Side-chain swaps in a nanobody directed at rubrerythrin

The target was rubrerythrin from Caldanaerobius. The site comprised two helical stretches and their adjoining loops, including the end of the chain, and the binder was a 115-residue nanobody (VHH). All structures and binding outcomes described here were predicted by computation, and none was measured in an assay.

Target sequence: MTEYYDFISKVYYALIDEAKAIKSYNVLLKMAPEEDIEIIKSIIEDEEKHYRYFLSMYMSMTYQAPPMFEIEVHLADEYADALEDALNDELGAAKYYMQILLLAPNMYYKERIHSIIVDEQIHATKLEHVYVKED

Starting nanobody: QVQLVESGGALVQPGGSLRLSCAASGFTYSLPVVRWYRQAPGKEREWVAGMLLSSGYISYEDSVKGRFTISRDDARNTVYLQMNSLKPEDTAVYYCNVRDGKIYWGQGTQVTVSS

Predicted complex (target, then binder):
């Protein structure tokens, strides 16, 4: 009983985290110089995919839509500082999603969550590339 | 406070090699970046290469890829720029730059590639 509810609670947090990431990256995109736009867009596409995966897991296991939530994001004023925050968030998300993976009830969910973790690590590398060059 | 000292600039022949050093210490943030910039006379300062010290991630400007190598010696708190196959267009003042919350600039070291 506790493992089922622990998994569902973590998936719900992941939904909120992914929704926050999507909104944050869309704000970051408006701050970005032209050379960074395609990289940031590729990350947004992945985060939208991740949201759909976690939503599907939540609804399949609970037979309900997740409780409504509101997302408010506040990025740092400077682009480089916002990039630093995004990089830290990606590393944190990868670490947290590993906890969800360990609780996943079947191989299909484990494989899907593993693919999300790989994407978060790829995002961190993309952000490192952008961050190292940014003044 | 970040402490930052660069050195190694010299006059070299085309095709030659040179190693620049940036001794940098006093980092207080989790994501310190050490970079190399250069500025030729009458031109804008341009980014050359950078290293994120926490992960070891390295990136190069396209015109120096394969010729320049950034590396570090953690025991000496020093980042190096090994420059090989030098060309006259590499002539510039080379600056070490550190991002550790704030940006810190070195005073520059002159590299001259001439026959």
């Amino acid at each position: 009983m506790t493992e089922y509810y622990d998994f569902i609670s973590k998936v719900y947090y992941a939904l909120i985290d992914e929704a926050k990431a999507i909104k944050s990256y869309n704000v970051l995109l408006k701050m970005a110089p032209e050379e960074d736009i395609e990289i940031i867009k590729s990350i947004i596409e992945d985060e939208e995919k991740h949201y759909r995966y976690f939503l599907s897991m939540y609804m399949s296991m609970t037979y309900q839509a997740p409780p409504m939530f509101e997302i408010e994001v506040h990025l740092a004023d400077e682009y480089a500082d916002a990039l630093e925050d995004a990089l830290n968030d990606e590393l944190g998300a990868a670490k947290y999603y590993m906890q969800i993976l360990l609780l996943a009830p079947n191989m299909y969910y484990k494989e899907r969550i593993h693919s999300i973790i790989v994407d978060e690590q790829i995002h961190a590398t993309k952000l490192e590339h952008v961050y190292v060059k940014e003044d | 406070q970040v402490q930052l000292v660069e050195s190694g600039g010299a006059l070299v022949q085309p095709g030659g090699s040179l190693r620049l050093s940036c001794a940098a210490s006093g980092f207080t943030y989790s994501l310190p970046v050490v970079r190399w910039y250069r500025q030729a006379p009458g031109k804008e300062r341009e980014w050359v290469a950078g290293m994120l010290l926490s992960s070891g991630y390295i990136s190069y400007e396209d015109s120096v890829k394969g010729r320049f190598t950034i590396s570090r010696d953690d025991a000496r708190n020093t980042v190096y720029l090994q420059m090989n196959s030098l060309k006259p267009e590499d002539t510039a003042v080379y600056y070490c730059n550190v991002r550790d919350g704030k940006i810190y600039w070195g005073q520059g070291t002159q590299v001259t590639v001439s026959s």

Residues were numbered sequentially along each chain, without an antibody numbering scheme. Each mutant was made from the running best, initially the starting nanobody.

(1) Binding-wise, the Ser55→Tyr mutant was predicted to be severely impaired. In CDR2, Ser55 had hydrogen-bonded to target Glu128, whereas the tyrosine mutant could not be placed reliably on the target. The ring may have been too bulky for this position, and serine was retained.

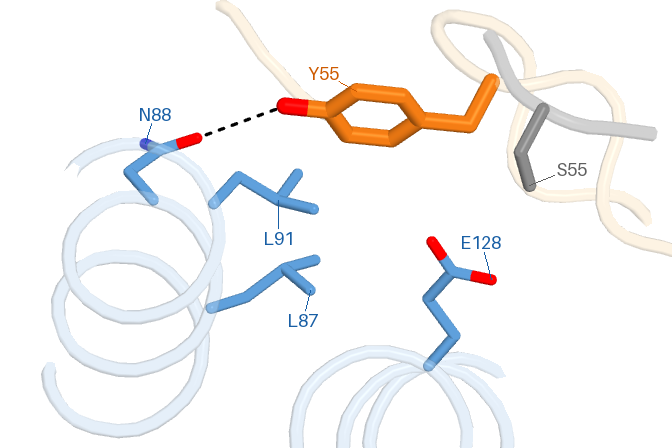
Ser55→Tyr near target Leu87, Asn88, Leu91 and Glu128, with the old side chain in gray, the new one in orange and target residues in blue. Each close-up shows one of several predicted models, with close polar atoms joined by dashes; the text follows the consensus of the predictions, so the two can differ.

(2) Against the running best, the combination of Tyr57→Val, Gly101→Arg and Ile103→Lys likely won on predicted binding. Val57 in CDR2 preserved the tyrosine's packing against target Glu128, His129 and Val132 but gave up its hydrogen bond to His129. In CDR3, where Gly101 had made no stable contact, arginine formed salt bridges with target Glu84 and Asp85 and a hydrogen bond to the Asp81 backbone. Ile103 had rested against target Asp135, while Lys103 only grazed that residue and Glu78. Placing a positive charge among carboxylates was a plausible source of the gain, although no swap was isolated. All three were carried forward.

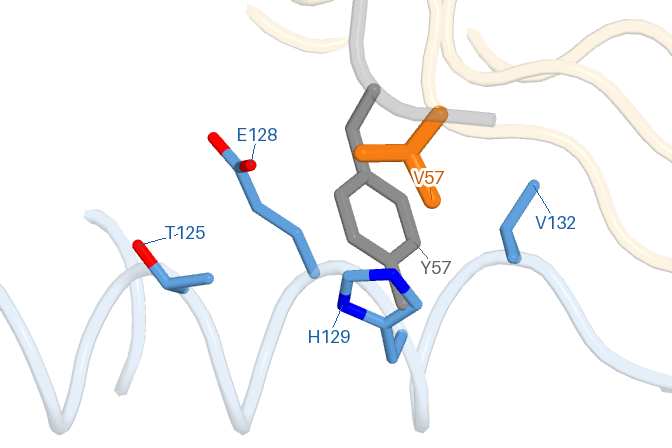
Tyr57→Val beside target Thr125, Glu128, His129 and Val132.

(3) The binder was changed by Ser59→Gly, and what followed for modelled binding was enhancement. This CDR2 serine had lightly touched target Val132 and Lys133, and glycine brushed only Val132. The contacts did not explain the gain. Gly59 joined the running best.

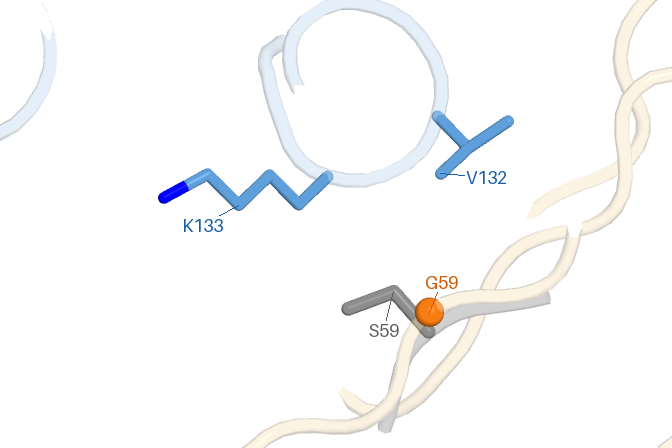
Ser59→Gly beside target Val132 and Lys133.

(4) Put simply, Val34→Leu with Arg99→Lys was predicted to make the binder stick more tightly. Position 34 in CDR1 made no lasting target contact with either side chain. In CDR3, Arg99 had formed salt bridges with target Glu78 and Asp81 and lain against Ala80 and Tyr131. Lys99 stayed against target Ala80, paired with Asp81 and Glu84, and hydrogen-bonded to Tyr131. Binder Lys103 also gained a salt bridge to target Asp135, suggesting a better arrangement of charges across the loop. Both swaps were kept.

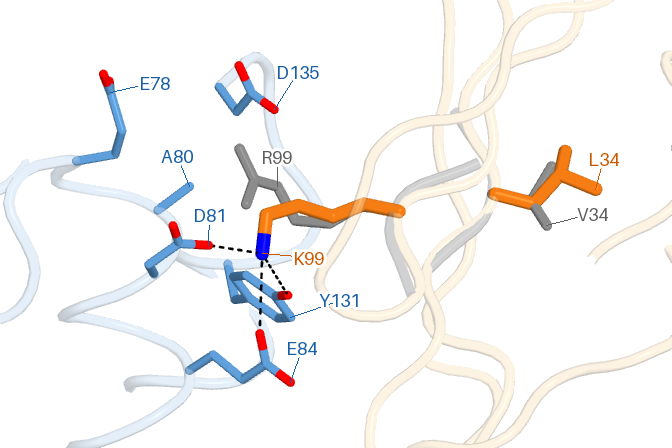
Arg99→Lys and Val34→Leu, shown with target Glu78, Ala80, Asp81, Glu84, Tyr131 and Asp135.

(5) The Lys99→Arg mutant looked, in the prediction, like a far worse binder than the running best. Arginine formed salt bridges with target Glu78, Asp81 and Asp135 but lacked the lysine's links to Glu84 and Tyr131. Binder Lys103 lost its bridge to target Asp135, and binder Ser30 its hydrogen bond to target Asn88. Because Leu34 remained, this reversal isolated the value of lysine, which was retained. The longer arginine may have competed with Lys103 for an acidic partner.

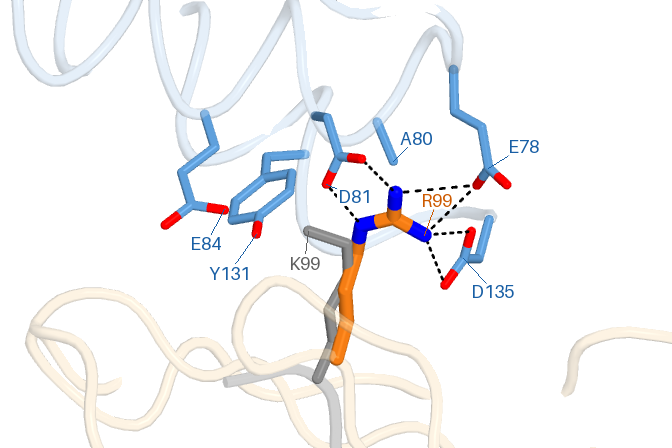
Lys99→Arg among target Glu78, Ala80, Asp81, Glu84, Tyr131 and Asp135.

(6) In computed binding, the Lys103→Arg mutant was improved. Lysine had paired only with target Asp135, whereas arginine bridged to Glu78 as well, probably because its broad guanidinium group could span the two carboxylates. Binder Lys99 lost its hydrogen bond to target Tyr131, apparently a tolerable cost. Arg103 was carried forward.

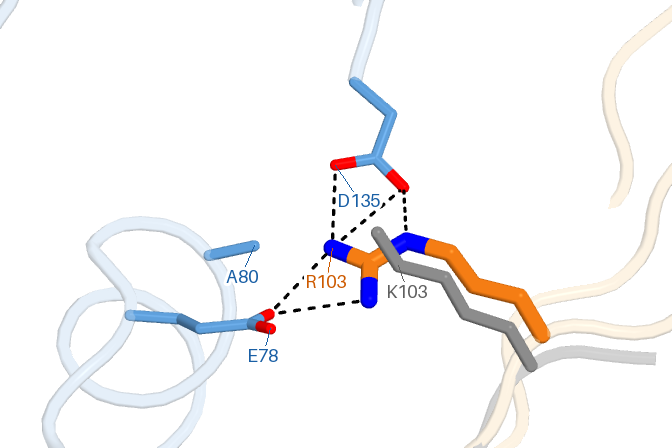
Lys103→Arg with target Glu78, Ala80 and Asp135.

(7) Against the running best, Arg101→Tyr likely lost on predicted binding, and by a wide margin. Arg101 had formed salt bridges with target Asp81, Glu84 and Asp85, while also packing against Asp81 and hydrogen-bonding to its backbone. Tyrosine merely skimmed target Asp81 and Glu84. A neutral ring seemed a poor match for this acidic cluster, even though binder Arg103 picked up a bridge to target Asp81. The swap was discarded.

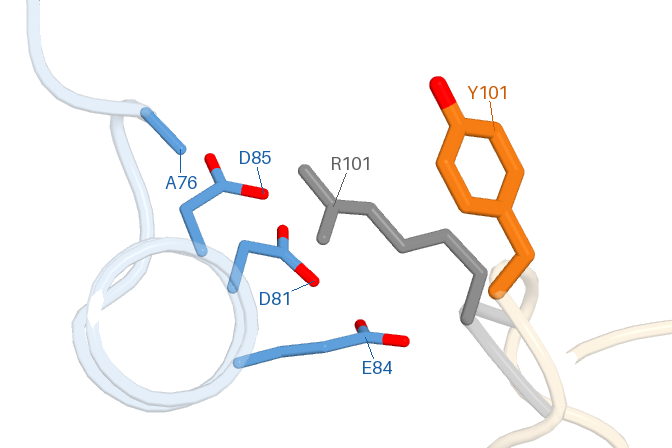
Arg101→Tyr with target Ala76, Asp81, Glu84 and Asp85.

(8) The binder was changed by Arg35→Lys, and the expected consequence was impaired binding. From CDR1, Arg35 had hydrogen-bonded to the backbone of target Tyr131, Val132 and Lys133 and held Asp135 through packing and a salt bridge. Lysine bonded only to the backbone of target Glu134. Charge was conserved, so the loss probably reflected arginine's ability to donate hydrogen bonds in several directions at once. Arg35 stayed.

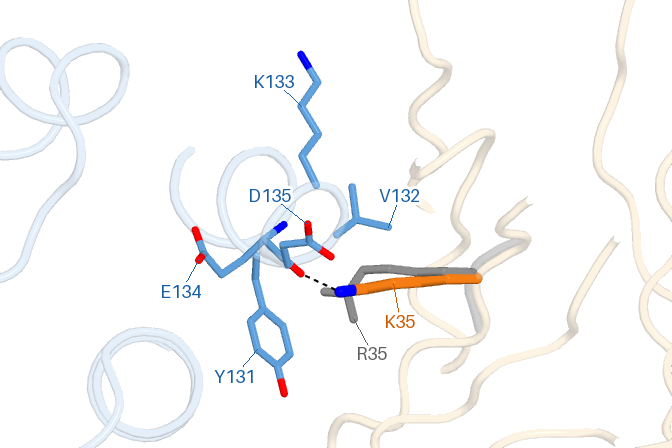
Arg35→Lys alongside target Tyr131 through Asp135.

(9) Put simply, Leu31→His with Ile58→Tyr made the modelled binder stick less tightly. In CDR1, His31 maintained the leucine's packing against target Glu84 and Leu87 and added hydrogen bonds to Glu84 and Asn88. Position 58 in CDR2 remained in marginal contact with target His129 and Val132. However, binder Ser30, Tyr37 and Val57 lost contacts with target Asn88, Asp135 and Val132, respectively, which may have outweighed the new bonds. The swaps could not be assessed separately, and neither was kept.

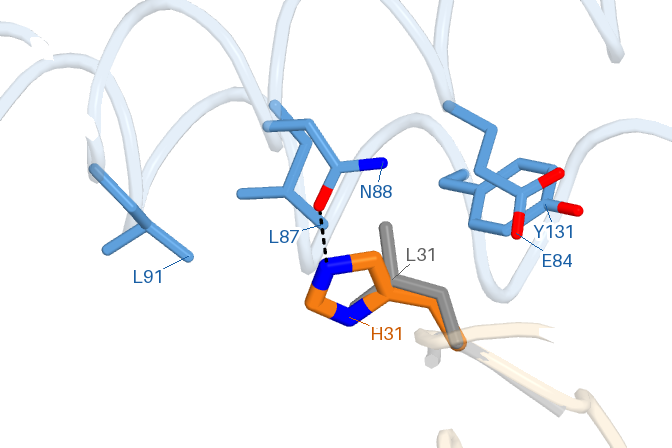
Leu31→His near target Glu84, Leu87, Asn88, Leu91 and Tyr131.

(10) The mutant carrying Gly50→Asp and Ile58→Val looked like a much worse binder than the running best in the prediction. Both CDR2 positions had lightly touched target Val132, and Ile58 also target His129. No dependable bound arrangement emerged for the mutant. Aspartate may have crowded the interface or been repelled by the acidic site, but its effect was not isolated. Both swaps were dropped.

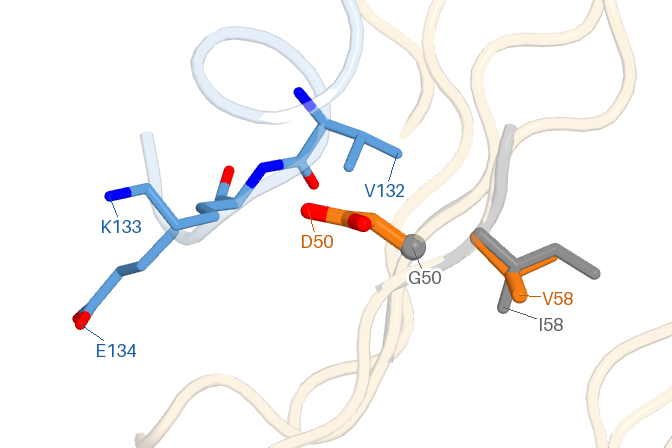
Gly50→Asp and Ile58→Val, overlaid on the earlier design's pose, with target Val132, Lys133 and Glu134.

(11) Binding-wise, the mutant with Val57→Trp and Ile58→Val was computed to be greatly impaired. Tryptophan lay against target His129 and Val132 and hydrogen-bonded to His129, but lacked the valine's contact with Glu128. Position 58 lost its light contacts, and binder Arg35 lost its packing and salt bridge with target Asp135. The large indole may have shifted the binder, although a role for Val58 could not be excluded. The running best was unchanged.

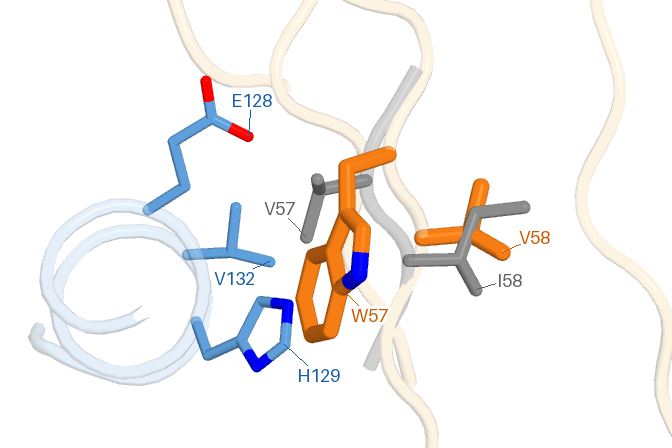
Val57→Trp and Ile58→Val with target Glu128, His129 and Val132.

(12) Against the running best, Val57→Gly likely lost heavily on modelled binding. Glycine made a backbone hydrogen bond to target Glu128, but the packing against Glu128, His129 and Val132 disappeared. This patch appeared to need a side chain to cover it, and valine was retained.

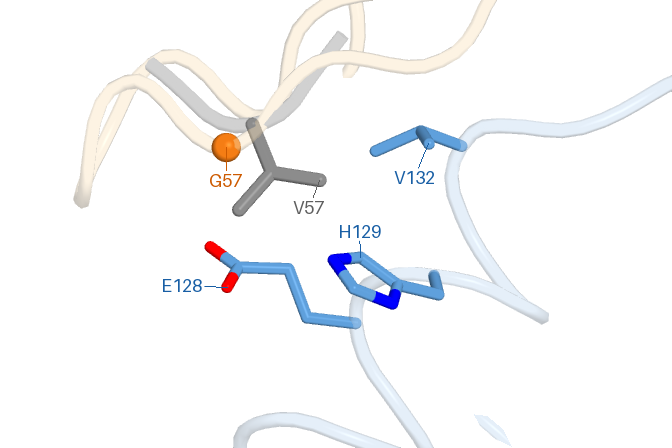
Val57→Gly with target Glu128, His129 and Val132.

(13) The binder was changed by Met51→Val and Arg101→Ile, and what followed was a large predicted impairment. Position 51 in CDR2 grazed target Val132 both before and after. Ile101 made no persistent contact in place of the arginine's salt bridges to target Asp81, Glu84 and Asp85, and binder Ser30, Leu31 and Tyr37 also lost contacts. Removal of the charge was the likelier cause, given the result for Arg101→Tyr alone. Neither swap was adopted.

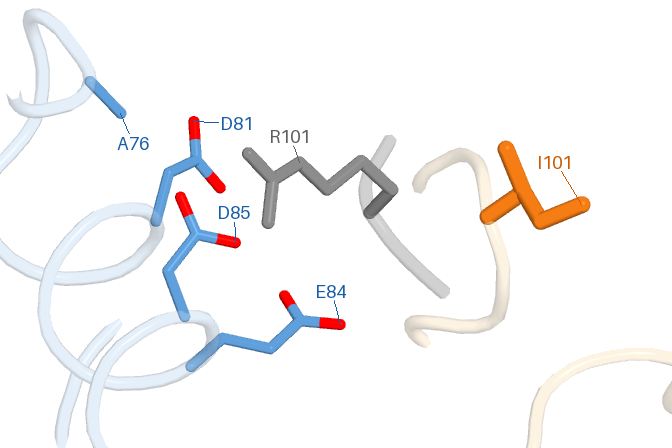
Arg101→Ile with target Ala76, Asp81, Glu84 and Asp85.

(14) Put simply, Ser30→Lys with Arg101→Lys was expected to make the binder stick far less tightly. In CDR1, the serine's hydrogen bond to target Asn88 gave way to a glancing contact. Lys101, though positive, only brushed target Asp81 and formed none of the arginine's salt bridges. Arginine's reach and shape may therefore have mattered alongside its charge, but either swap could have caused the decline. Both were rejected.

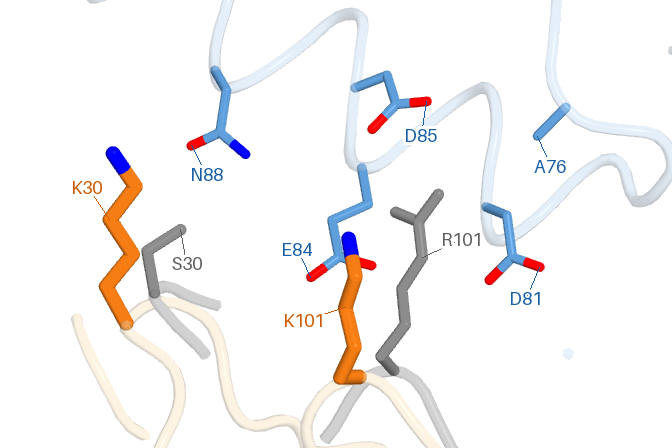
Arg101→Lys and Ser30→Lys with target Ala76, Asp81, Glu84, Asp85 and Asn88.

(15) As modelled, the Lys99→His mutant looked like a far worse binder than the running best. Histidine stayed against target Ala80 but replaced the salt bridges to Asp81 and Glu84 with a hydrogen bond to Asp81. Binder Arg35 also lost its bridge to target Asp135. Being shorter and mostly uncharged, histidine probably could not serve both carboxylates. Lys99 remained.

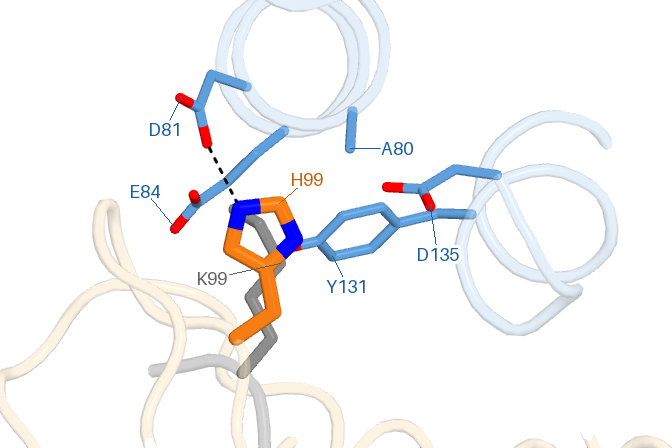
Lys99→His with target Ala80, Asp81, Glu84, Tyr131 and Asp135.

(16) In predicted binding, the Leu52→Tyr mutant was severely impaired. Leu52 in CDR2 had nestled against target Glu128 and Tyr131, and with tyrosine the binder's placement became uncertain. The longer, rigid side chain may not have fitted the same space. Leucine was kept.

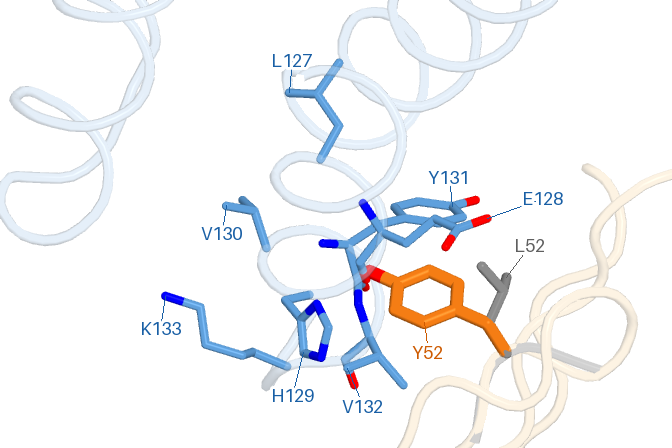
Leu52→Tyr, overlaid on the earlier design's pose, with target Leu127 through Lys133.

(17) Against the running best, the combination of Val57→Ala, Arg101→Gly and Arg103→Asp likely lost by a large margin on computed binding. No reliable complex was obtained, so the new contacts were unknown. The swaps shortened the side chain covering target Glu128, His129 and Val132, removed the arginine facing Asp81, Glu84 and Asp85, and reversed the charge facing Glu78 and Asp135. Any of these could have contributed, and none was kept.

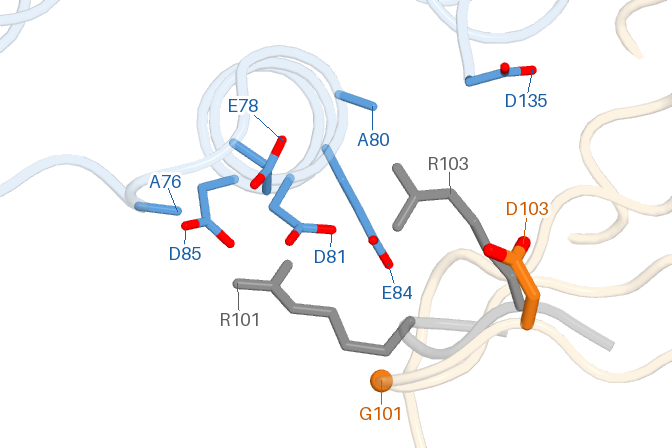
Arg101→Gly and Arg103→Asp with target Glu78, Asp81, Glu84, Asp85 and Asp135.

The best design overall was mutant 6, which differed from the start by Val34→Leu, Tyr57→Val, Ser59→Gly, Arg99→Lys, Gly101→Arg and Ile103→Arg. It was predicted to bind far better than the starting nanobody, and its interface was modelled with confidence.

Final nanobody: QVQLVESGGALVQPGGSLRLSCAASGFTYSLPVLRWYRQAPGKEREWVAGMLLSSGVIGYEDSVKGRFTISRDDARNTVYLQMNSLKPEDTAVYYCNVKDRKRYWGQGTQVTVSS

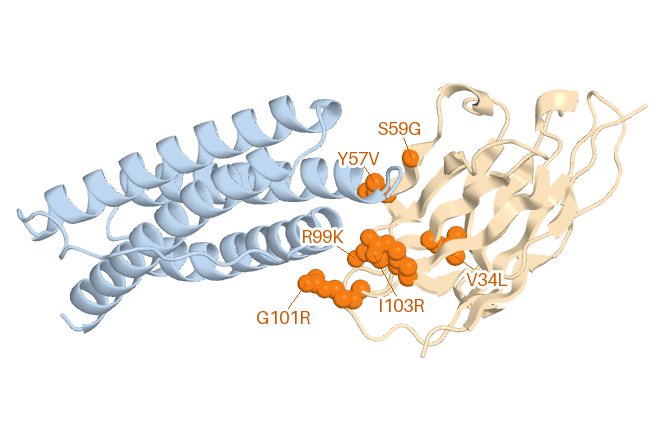
The whole final complex, with the target in pale blue, the binder in pale orange and the side chains that differ from the start as orange spheres.

Taken together, the predictions favored a positive CDR3 fitted to the target's acidic residues. Binder Lys99 paired with target Asp81 and Glu84, binder Arg101 with target Asp81, Glu84 and Asp85, and binder Arg103 with target Glu78 and Asp135. Binder Arg35 held the end of the target chain, supported by framework Tyr37 and Trp47. Lysine and arginine were not interchangeable, since single swaps favored lysine at 99 and arginine at 35 and 103.

Around these charges, the predictions favored moderate aliphatic side chains, with binder Leu52 and Val57 joining Val33 over the target helix from Glu128 to Val132. Binder Leu31 covered target Glu84 and Leu87, binder Ser30 hydrogen-bonded to target Asn88, and glycine was preferred to serine at binder position 59. The binder changes to avoid were tyrosine at 52 or 55, glycine at 57, and loss of positive charge at 99 or 101. Tryptophan at 57 and aspartate at 50 or 103 also appeared unfavorable, although they were tested only alongside other swaps.